# Designing a minibinder against ribonuclease VapC

The starting design is a 78-residue helical minibinder that lies against a largely helical face of ribonuclease VapC from Verrucomicrobiota. Every structure and binding effect here is a model's informed guess, not a measurement.

Target sequence: MPASPVLADSSYYIRLLRQGQDPLRALAAAAATRDLAVCGVIRCEVGRALRPERVRQRFHAAWDVMINVPTDNRLWQDAEQTLWELDRSGITIPLTDAVIGCCARRIGAVVLTYDHHFSHIPGIRATEELL

Starting binder: QDLERRFFRRLERFNLTPEERRRLEERFERIAAEHPDLFEKLMTDPGAFERLVRILIEGGDPDALFFIQVIRAILRER

Folding the sequences together gives this model.
Amino acid sequence: MPASPVLADSSYYIRLLRQGQDPLRALAAAAATRDLAVCGVIRCEVGRALRPERVRQRFHAAWDVMINVPTDNRLWQDAEQTLWELDRSGITIPLTDAVIGCCARRIGAVVLTYDHHFSHIPGIRATEELL
Amino acid sequence: QDLERRFFRRLERFNLTPEERRRLEERFERIAAEHPDLFEKLMTDPGAFERLVRILIEGGDPDALFFIQVIRAILRER
């Protein structure tokens, strides 16, 4: 049985890019044995900062070969419920993290992230390293 | 045999500019020409894919993720 898919969130991409590193090269080893996943929020948050156009096209191509988790009405409902429950517990997380977490949960993916907010989302696994 | 045809056909599924498509096709052809015995075995020998992955990653290929995922998907379809 293949290992769980990996969904690298926006913080994983952005941190590496700010450090002058290439997140697509960093993910390449995992791609050999695991499906990679992405969602629209991640594509928007990362893609809006990419320059020049050749770099944007390279990331678009890489994202196109991943599992693109759709953000349909049911996913939005799951995200709303997640945010509501966390707020009742005194925990505030960004809407975008809730959506990303729900995407990972829908497909059983591990969230690869530097953002500790994911530790609050029920039913997901989050890590800073794939070992 | 059919791996090159399957790879190029899968490129049609993506929203690639003509320049990016050409670049990826040329890269595929170059890697295949550099490793003809390996590419001959990719469809039949599970160890051949592992060797290809090692070549792409150790060589620092900027498109390693793309090639690995596409080729892996082709091999799994059978």
């Amino acid at each position: 049985m293949p290992a769980s898919p990996v969904l690298a969130d926006s913080s994983y991409y952005i941190r590496l890019l700010r450090q002058g590193q290439d997140p697509l090269r960093a993910l390449a080893a995992a791609a050999a044995t695991r499906d990679l996943a992405v969602c629209g929020v991640i594509r928007c948050e990362v893609g809006r900062a990419l320059r020049p156009e050749r770099v944007r096209q390279r990331f678009h191509a890489a994202w196109d070969v991943m599992i693109n988790v759709p953000t349909d009405n049911r996913l939005w409902q799951d995200a709303e419920q997640t945010l509501w429950e966390l707020d009742r517990s005194g925990i505030t997380i960004p809407l975008t993290d809730a959506v990303i977490g729900c995407c990972a949960r829908r497909i059983g993916a591990v969230v690869l992230t530097y953002d500790h907010h994911f530790s609050h989302i029920p039913g997901i696994r989050a890590t800073e390293e794939l070992l | 045999q059919d791996l090159e045809r399957r790879f190029f056909r899968r490129l049609e599924r993506f929203n690639l500019t003509p320049e990016e498509r050409r670049r990826l096709e040329e890269r595929f052809e170059r890697i295949a020409a550099e490793h003809p015995d390996l590419f001959e075995k990719l469809m039949t020998d599970p160890g051949a894919f592992e060797r290809l992955v090692r070549i792409l990653i150790e060589g620092g290929d900027p498109d390693a993720l793309f090639f690995i995922q596409v080729i892996r998907a082709i091999l799994r379809e059978r």

The binder's helix 5 rests Leu65, Phe66 and Ile68 on a hydrophobic patch that includes target Leu24, Ala28, Ala61 and Val65. Farther along, binder Arg72 and Arg76 form salt bridges with target Asp35. Helix 4 covers target Ala28 and Ala32, and the loop at binder positions 14 to 17 runs past target Gln57, Ala61 and Asp64.

Each trial makes one or more swaps in the incumbent, the best binder so far, and is judged against it.

## The hydrophobic patch and its surroundings

Trial 1. What does Leu65Phe do in helix 5?

Prediction: It is expected to hurt. The ring keeps leucine's partners and adds target Ala31, Ala62 and Val65, while binder Leu16 loses target Ala61. Touching more residues does not guarantee a better fit.

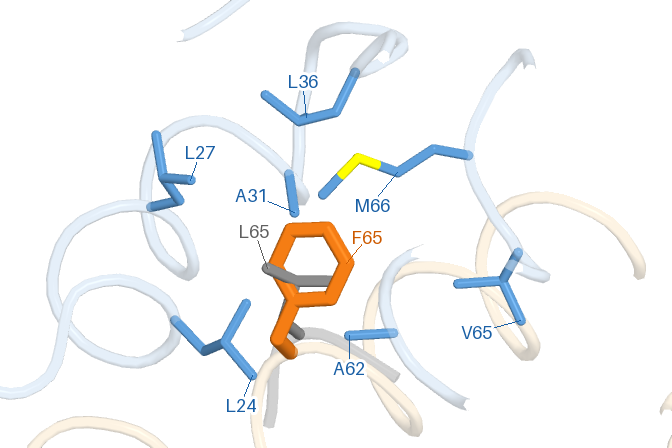
Leu65Phe among target Leu24, Leu27, Ala31, Leu36, Ala62, Val65 and Met66, with the old side chain gray, the new one orange and target residues blue. Only one of the repeated predictions is pictured each time, with dashes for its possible hydrogen bonds; a bond that most other predictions lack is treated as absent in the text.

Trial 2. Does Phe28Met, in helix 2, matter?

Prediction: It is neutral for computed binding and is not kept. Neither side chain makes lasting contact with the target.

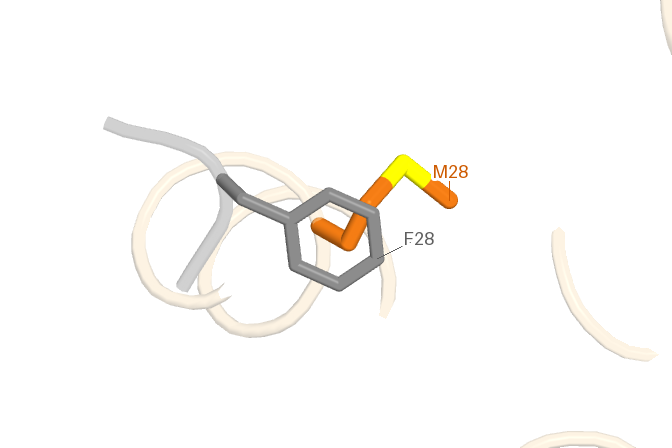
Phe28Met, with no target residue near enough to draw.

Trial 3. How does the loop take Leu16Phe?

Prediction: Computed binding goes down. The ring lies on target Ala61 just as leucine does, and binder Val70 loses target Val65, so the added bulk seems to buy nothing here.

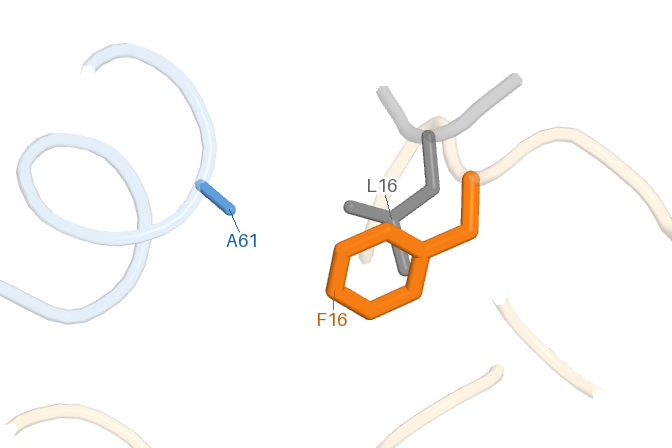
Leu16Phe beside target Ala61.

Trial 4. What if Leu65Phe comes with Glu77Ala, also in helix 5?

Prediction: This is a much poorer predicted binder. The ring spreads across the patch again but now misses target Leu24. Position 77 has no stable contact either way, so the contacts hardly explain the size of the drop.

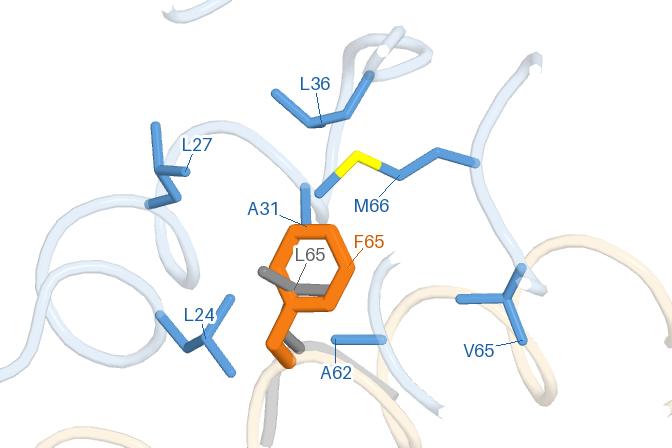
Leu65Phe with target Leu24, Leu27, Ala31, Leu36, Ala62, Val65 and Met66.

## Helix 2 and the central contacts

Trial 5. What comes of Glu20Leu in helix 2 and Arg78Asn at the binder's tail?

Prediction: The pair is expected to help and becomes the incumbent. Glu20 grazes target Gln57, Arg58 and Ala61, Leu20 grazes only Gln57 and Ala61 there, and position 78 stays clear. Binder Arg23 moves near the like-charged target Arg58, and binder Leu16 loosens from target Ala61. None of this accounts for the gain.

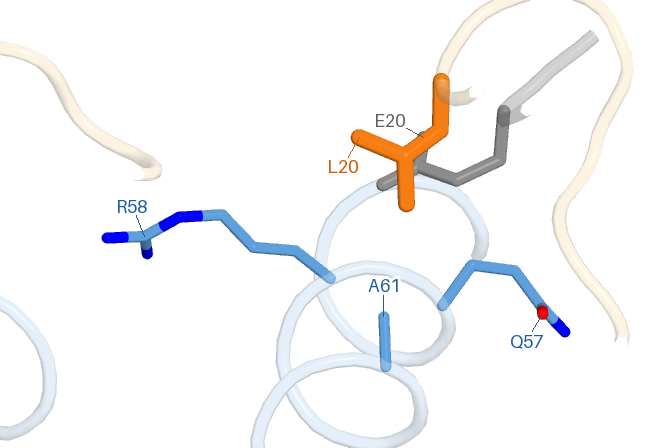
Glu20Leu near target Gln57, Arg58 and Ala61.

Trial 6. How do Leu16Phe, Phe49Tyr, Leu65Phe and Ala73Met fare together?

Prediction: Computed binding goes up, and all four are carried forward. In helix 4, Tyr49 keeps phenylalanine's packing on target Ala32 and adds a hydrogen bond to its backbone, which a hydroxyl makes possible. Met73 reaches target Val65, which alanine does not, as do Phe16 and Phe65. Binder Phe66 shifts onto target Leu24, Arg58 and Ala62. No single swap can claim the credit.

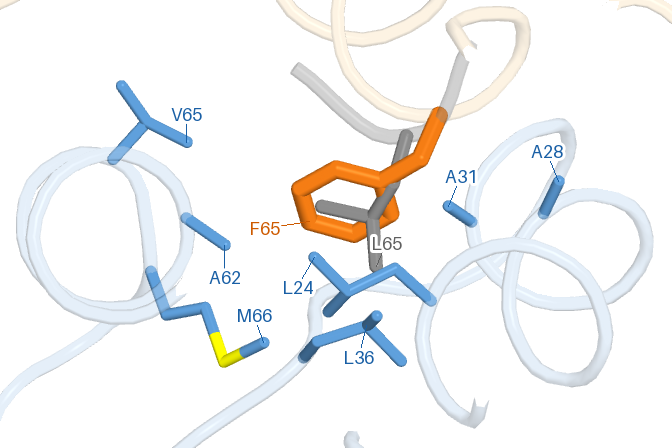
Leu65Phe among target Leu24, Ala28, Ala31, Leu36, Ala62, Val65 and Met66.

Trial 7. What about Asn15Arg and Asp63Phe in the loops, Arg23Phe in helix 2 and Ile68Leu in helix 5?

Prediction: The set is predicted to be strongly deleterious. Arg15 gains a salt bridge with target Asp64 but approaches the positive target Arg43. Phe23 removes a like-charge pairing, and Leu68 still covers target Ala32. Perhaps more telling, Phe63 gives up the salt bridge to target Arg58, and binder Gly60 and Pro62 lose their backbone hydrogen bonds to target Arg25 and Arg58.

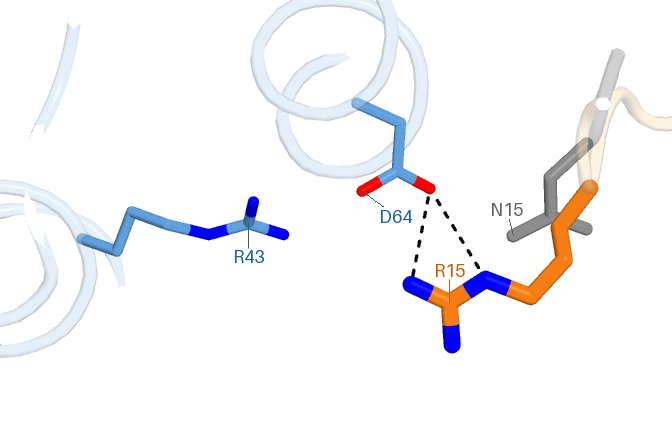
Asn15Arg with target Arg43 and Asp64.

Trial 8. What happens on restoring both leucines with Phe16Leu and Phe65Leu?

Prediction: Computed binding holds about level, and the incumbent keeps its rings. Both leucines fall short of target Val65, while binder Phe66 returns to it. This suggests that the gain in trial 6 comes from Tyr49, Met73 or both.

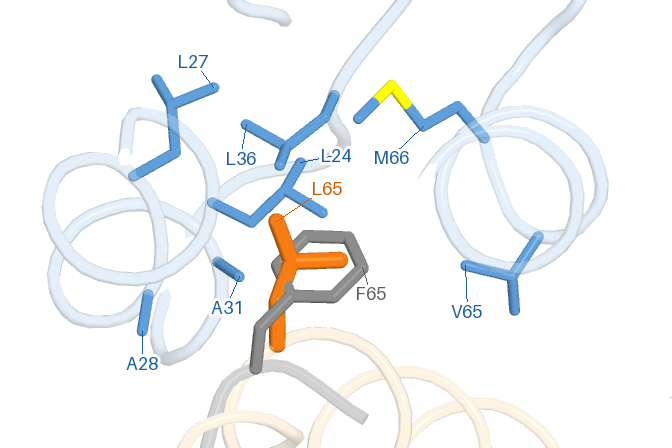
Phe65Leu among target Leu24, Leu27, Ala28, Ala31, Leu36, Val65 and Met66.

## The loops and the polar rim

Trial 9. How does the binder respond to Phe14His and Pro62Leu in the loops, Glu19Ile in helix 2 and Ala64Val in helix 5?

Prediction: Computed binding falls sharply, and the model cannot place the binder reliably. In the incumbent, Phe14 rests on target Val65, Pro62 bonds through its backbone to target Arg58, and Glu19 and Ala64 skim target Arg54 and Ala28. Losing a rigid proline or crowding the start of helix 5 could be responsible.

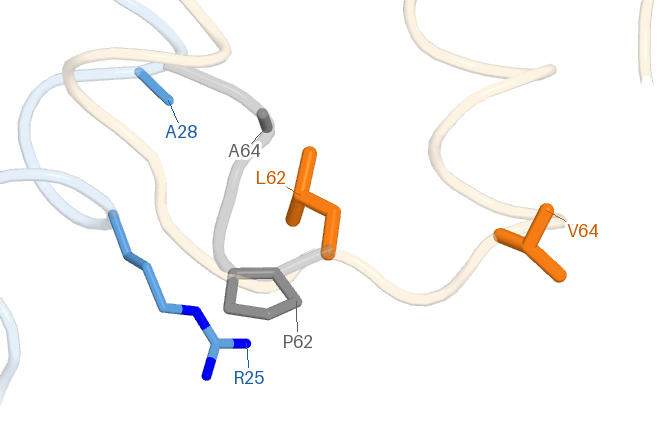
Pro62Leu and Ala64Val laid onto the earlier design's pose, near target Arg25 and Ala28.

Trial 10. What do Glu19Tyr and Tyr49Leu do?

Prediction: They are expected to hurt badly. Tyr19 loses glutamate's faint touch on target Arg54. Leu49 scarcely reaches target Ala32 and has no hydroxyl for its backbone, a plausible part of the cost.

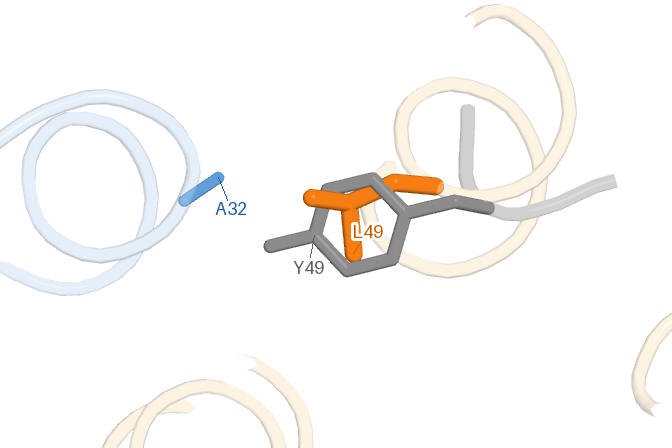
Tyr49Leu beside target Ala32.

Trial 11. What follows from Asp63Glu, Arg72His, Met73Tyr and Arg76Gln?

Prediction: The result is a poorer predicted binder. Glu63 preserves the salt bridge to target Arg58, and Tyr73 trades packing on target Val65 for a hydrogen bond to its backbone. Target Asp35 loses its salt bridges, keeping a hydrogen bond from His72 and a brush with Gln76. That acid probably prefers positive partners.

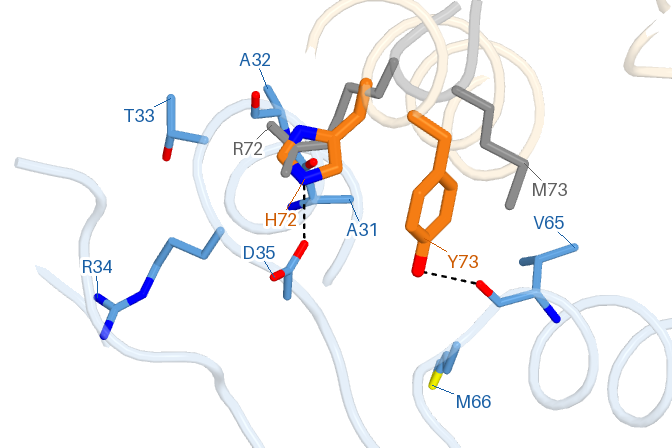
Arg72His and Met73Tyr with target Ala31, Ala32, Thr33, Arg34, Asp35, Val65 and Met66.

Trial 12. What is the effect of Val53Ala, Gly60Ala, Phe66Tyr and Arg76Ala?

Prediction: Computed binding drops steeply. Ala53 retreats from target Ala32, Ala60 loses the backbone bond to target Arg25, and Ala76 abandons target Asp35. Tyr66 bonds to the backbone of target Arg58 but leaves target Leu24. Any of these losses may contribute.

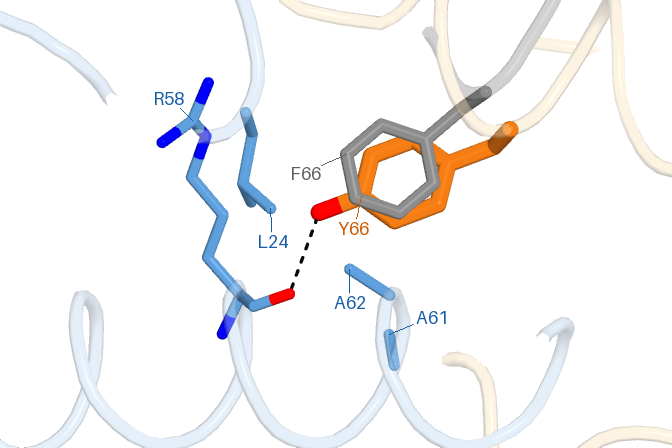
Phe66Tyr with target Leu24, Arg58, Ala61 and Ala62.

Trial 13. How do Tyr49Ile and Pro62Gln compare with the incumbent?

Prediction: They make a far poorer predicted binder. Gln62 retains the backbone bond to target Arg58. Ile49 packs on target Ala32 without a hydrogen bond, and its helix 4 neighbours Val53 and Ile57 slip off target Ala32 and Ala28. The helix may be seated differently.

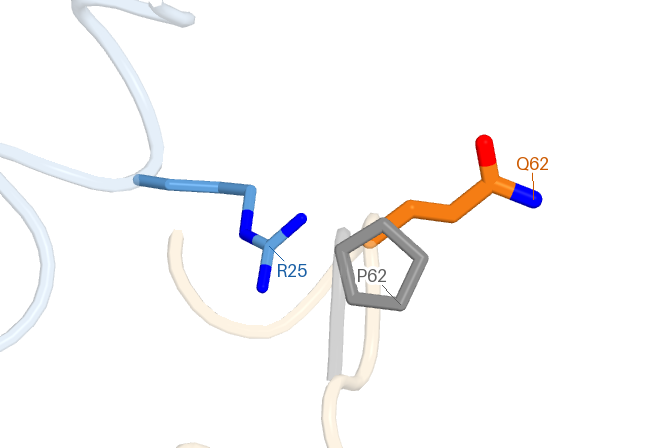
Pro62Gln near target Arg25.

Trial 14. What about the loop swaps Thr17Glu and Asp61Ala?

Prediction: The pair is expected to hurt considerably. Glu17 lies on target Gln57 as threonine does. Ala61 loses aspartate's light touch on target Arg25, and nearby binder Asp63 loses its salt bridge to target Arg58. Binder Asp61 may help hold this loop in shape.

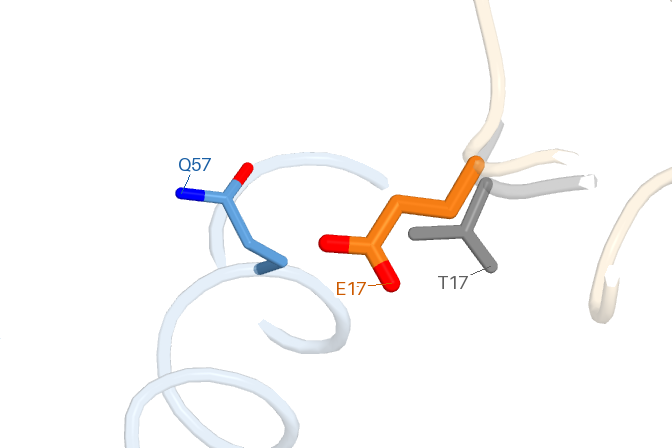
Thr17Glu beside target Gln57.

Trial 15. What do Ile57Leu in helix 4 and Ala64Lys in helix 5 bring?

Prediction: They are predicted to be severely deleterious, leaving no dependable binding geometry. Both original residues face target Ala28, with Ile57 packed on it and Ala64 just reaching it. As in trial 9, position 64 grows, so space may be tight there, though neither trial isolates it.

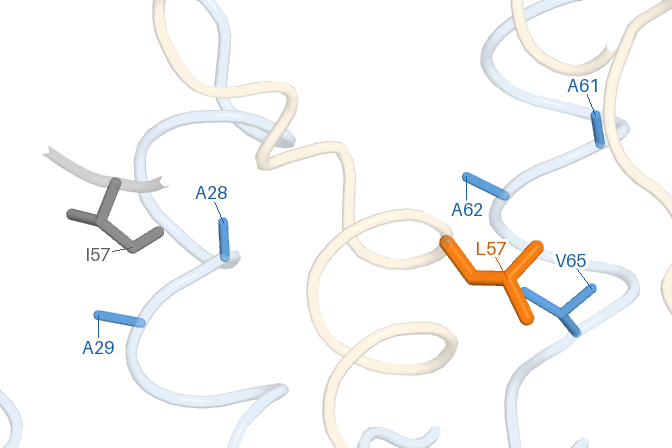
Ile57Leu laid onto the earlier design's pose, with target Ala28, Ala29, Ala61, Ala62 and Val65.

## Around target Val65, Ala32 and Arg58

Trial 16. What does the loop swap Phe14Gln do alone?

Prediction: It is predicted to be beneficial and gives a new incumbent. Phenylalanine packs on target Val65, whereas glutamine only brushes it. The contacts do not explain the gain, though a polar side chain may suit this edge better.

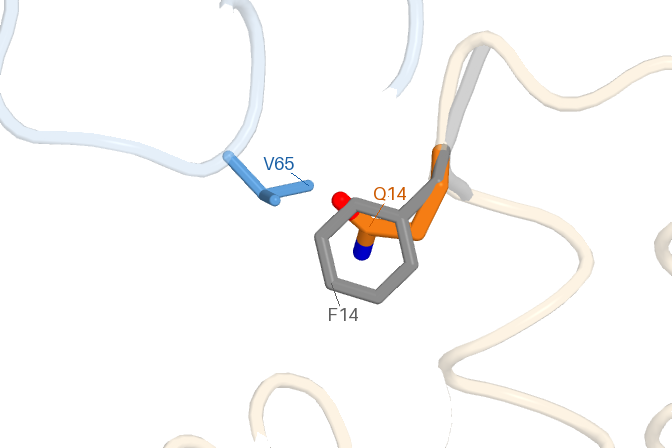
Phe14Gln beside target Val65.

Trial 17. What if Tyr49Gly removes a side chain altogether?

Prediction: Computed binding goes down. Both the packing and the hydrogen bond at target Ala32 vanish, and new packing by binder Ile68 on target Ala28 and Ala31 apparently does not compensate. This isolates the value of Tyr49, although glycine can also weaken a helix.

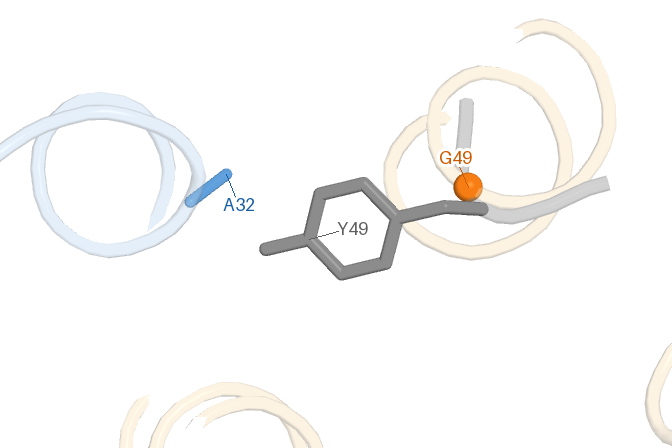
Tyr49Gly beside target Ala32.

Trial 18. How does helix 5 take Phe66Gln?

Prediction: The swap is expected to hurt greatly, and the model finds no convincing placement. Phe66 covers target Leu24, Arg58, Ala61 and Ala62, a mostly nonpolar surface that an amide presumably fits poorly.

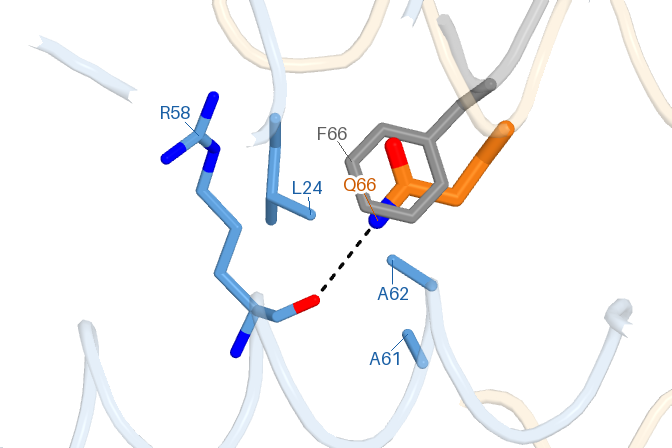
Phe66Gln with target Leu24, Arg58, Ala61 and Ala62.

Trial 19. What comes of Asp63Ser with Arg76Lys?

Prediction: This is a poorer predicted binder. Lys76 maintains the salt bridge to target Asp35, but Ser63 loses the one to target Arg58, and binder Phe65 leaves target Val65. The missing acid is the likelier cause.

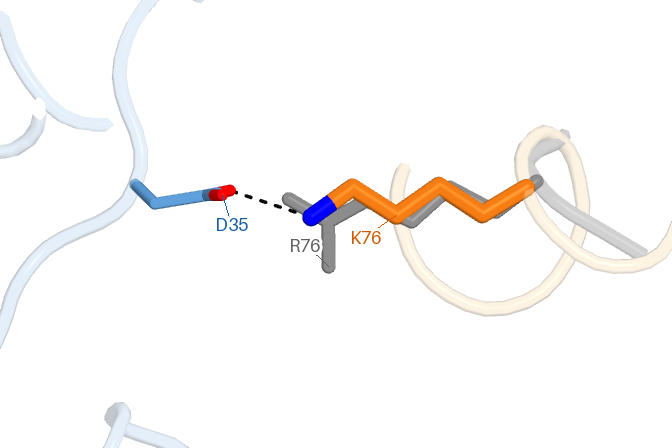
Arg76Lys beside target Asp35.

## What this target wants from a binder

The best design comes from trial 16 and carries Phe14Gln, Leu16Phe, Glu20Leu, Phe49Tyr, Leu65Phe, Ala73Met and Arg78Asn. It is a far better predicted binder than the start, with a confidently modelled interface.

Final binder: QDLERRFFRRLERQNFTPELRRRLEERFERIAAEHPDLFEKLMTDPGAYERLVRILIEGGDPDAFFFIQVIRMILREN

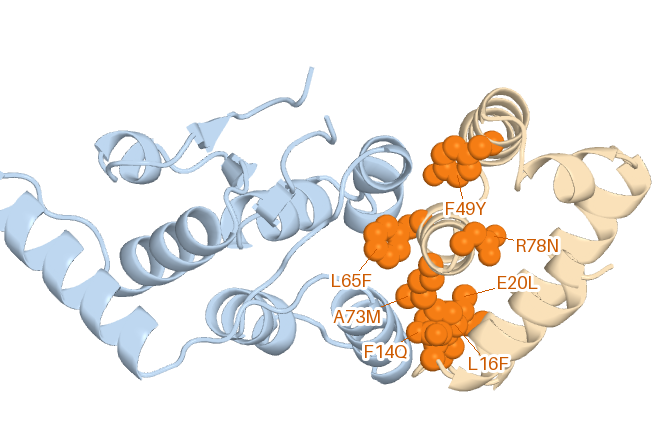
The final complex, with the target pale blue, the binder pale orange and side chains that differ from the start as orange spheres.

The predictions favor a hydrophobic centre, with binder Phe66 over target Leu24, Ala61 and Ala62, and Val53, Ile57 and Ile68 over target Ala28 and Ala32. Binder positions 16 and 65 accept a pair of leucines or phenylalanines in the later design, although either ring alone is expected to hurt the start.

At the edges, they favor binder Tyr49 bonding to the backbone of target Ala32, and glutamine over phenylalanine at binder position 14. With less certainty, because these come from combined swaps, they favor binder Met73 on target Val65, an acid at binder position 63 for target Arg58, and positive side chains at binder positions 72 and 76 for target Asp35.

They argue against replacing binder Phe66 with a polar residue or stripping away Tyr49. More tentatively, they disfavor enlarging binder Ala64 or disturbing the binder loop from Gly60 to Asp63.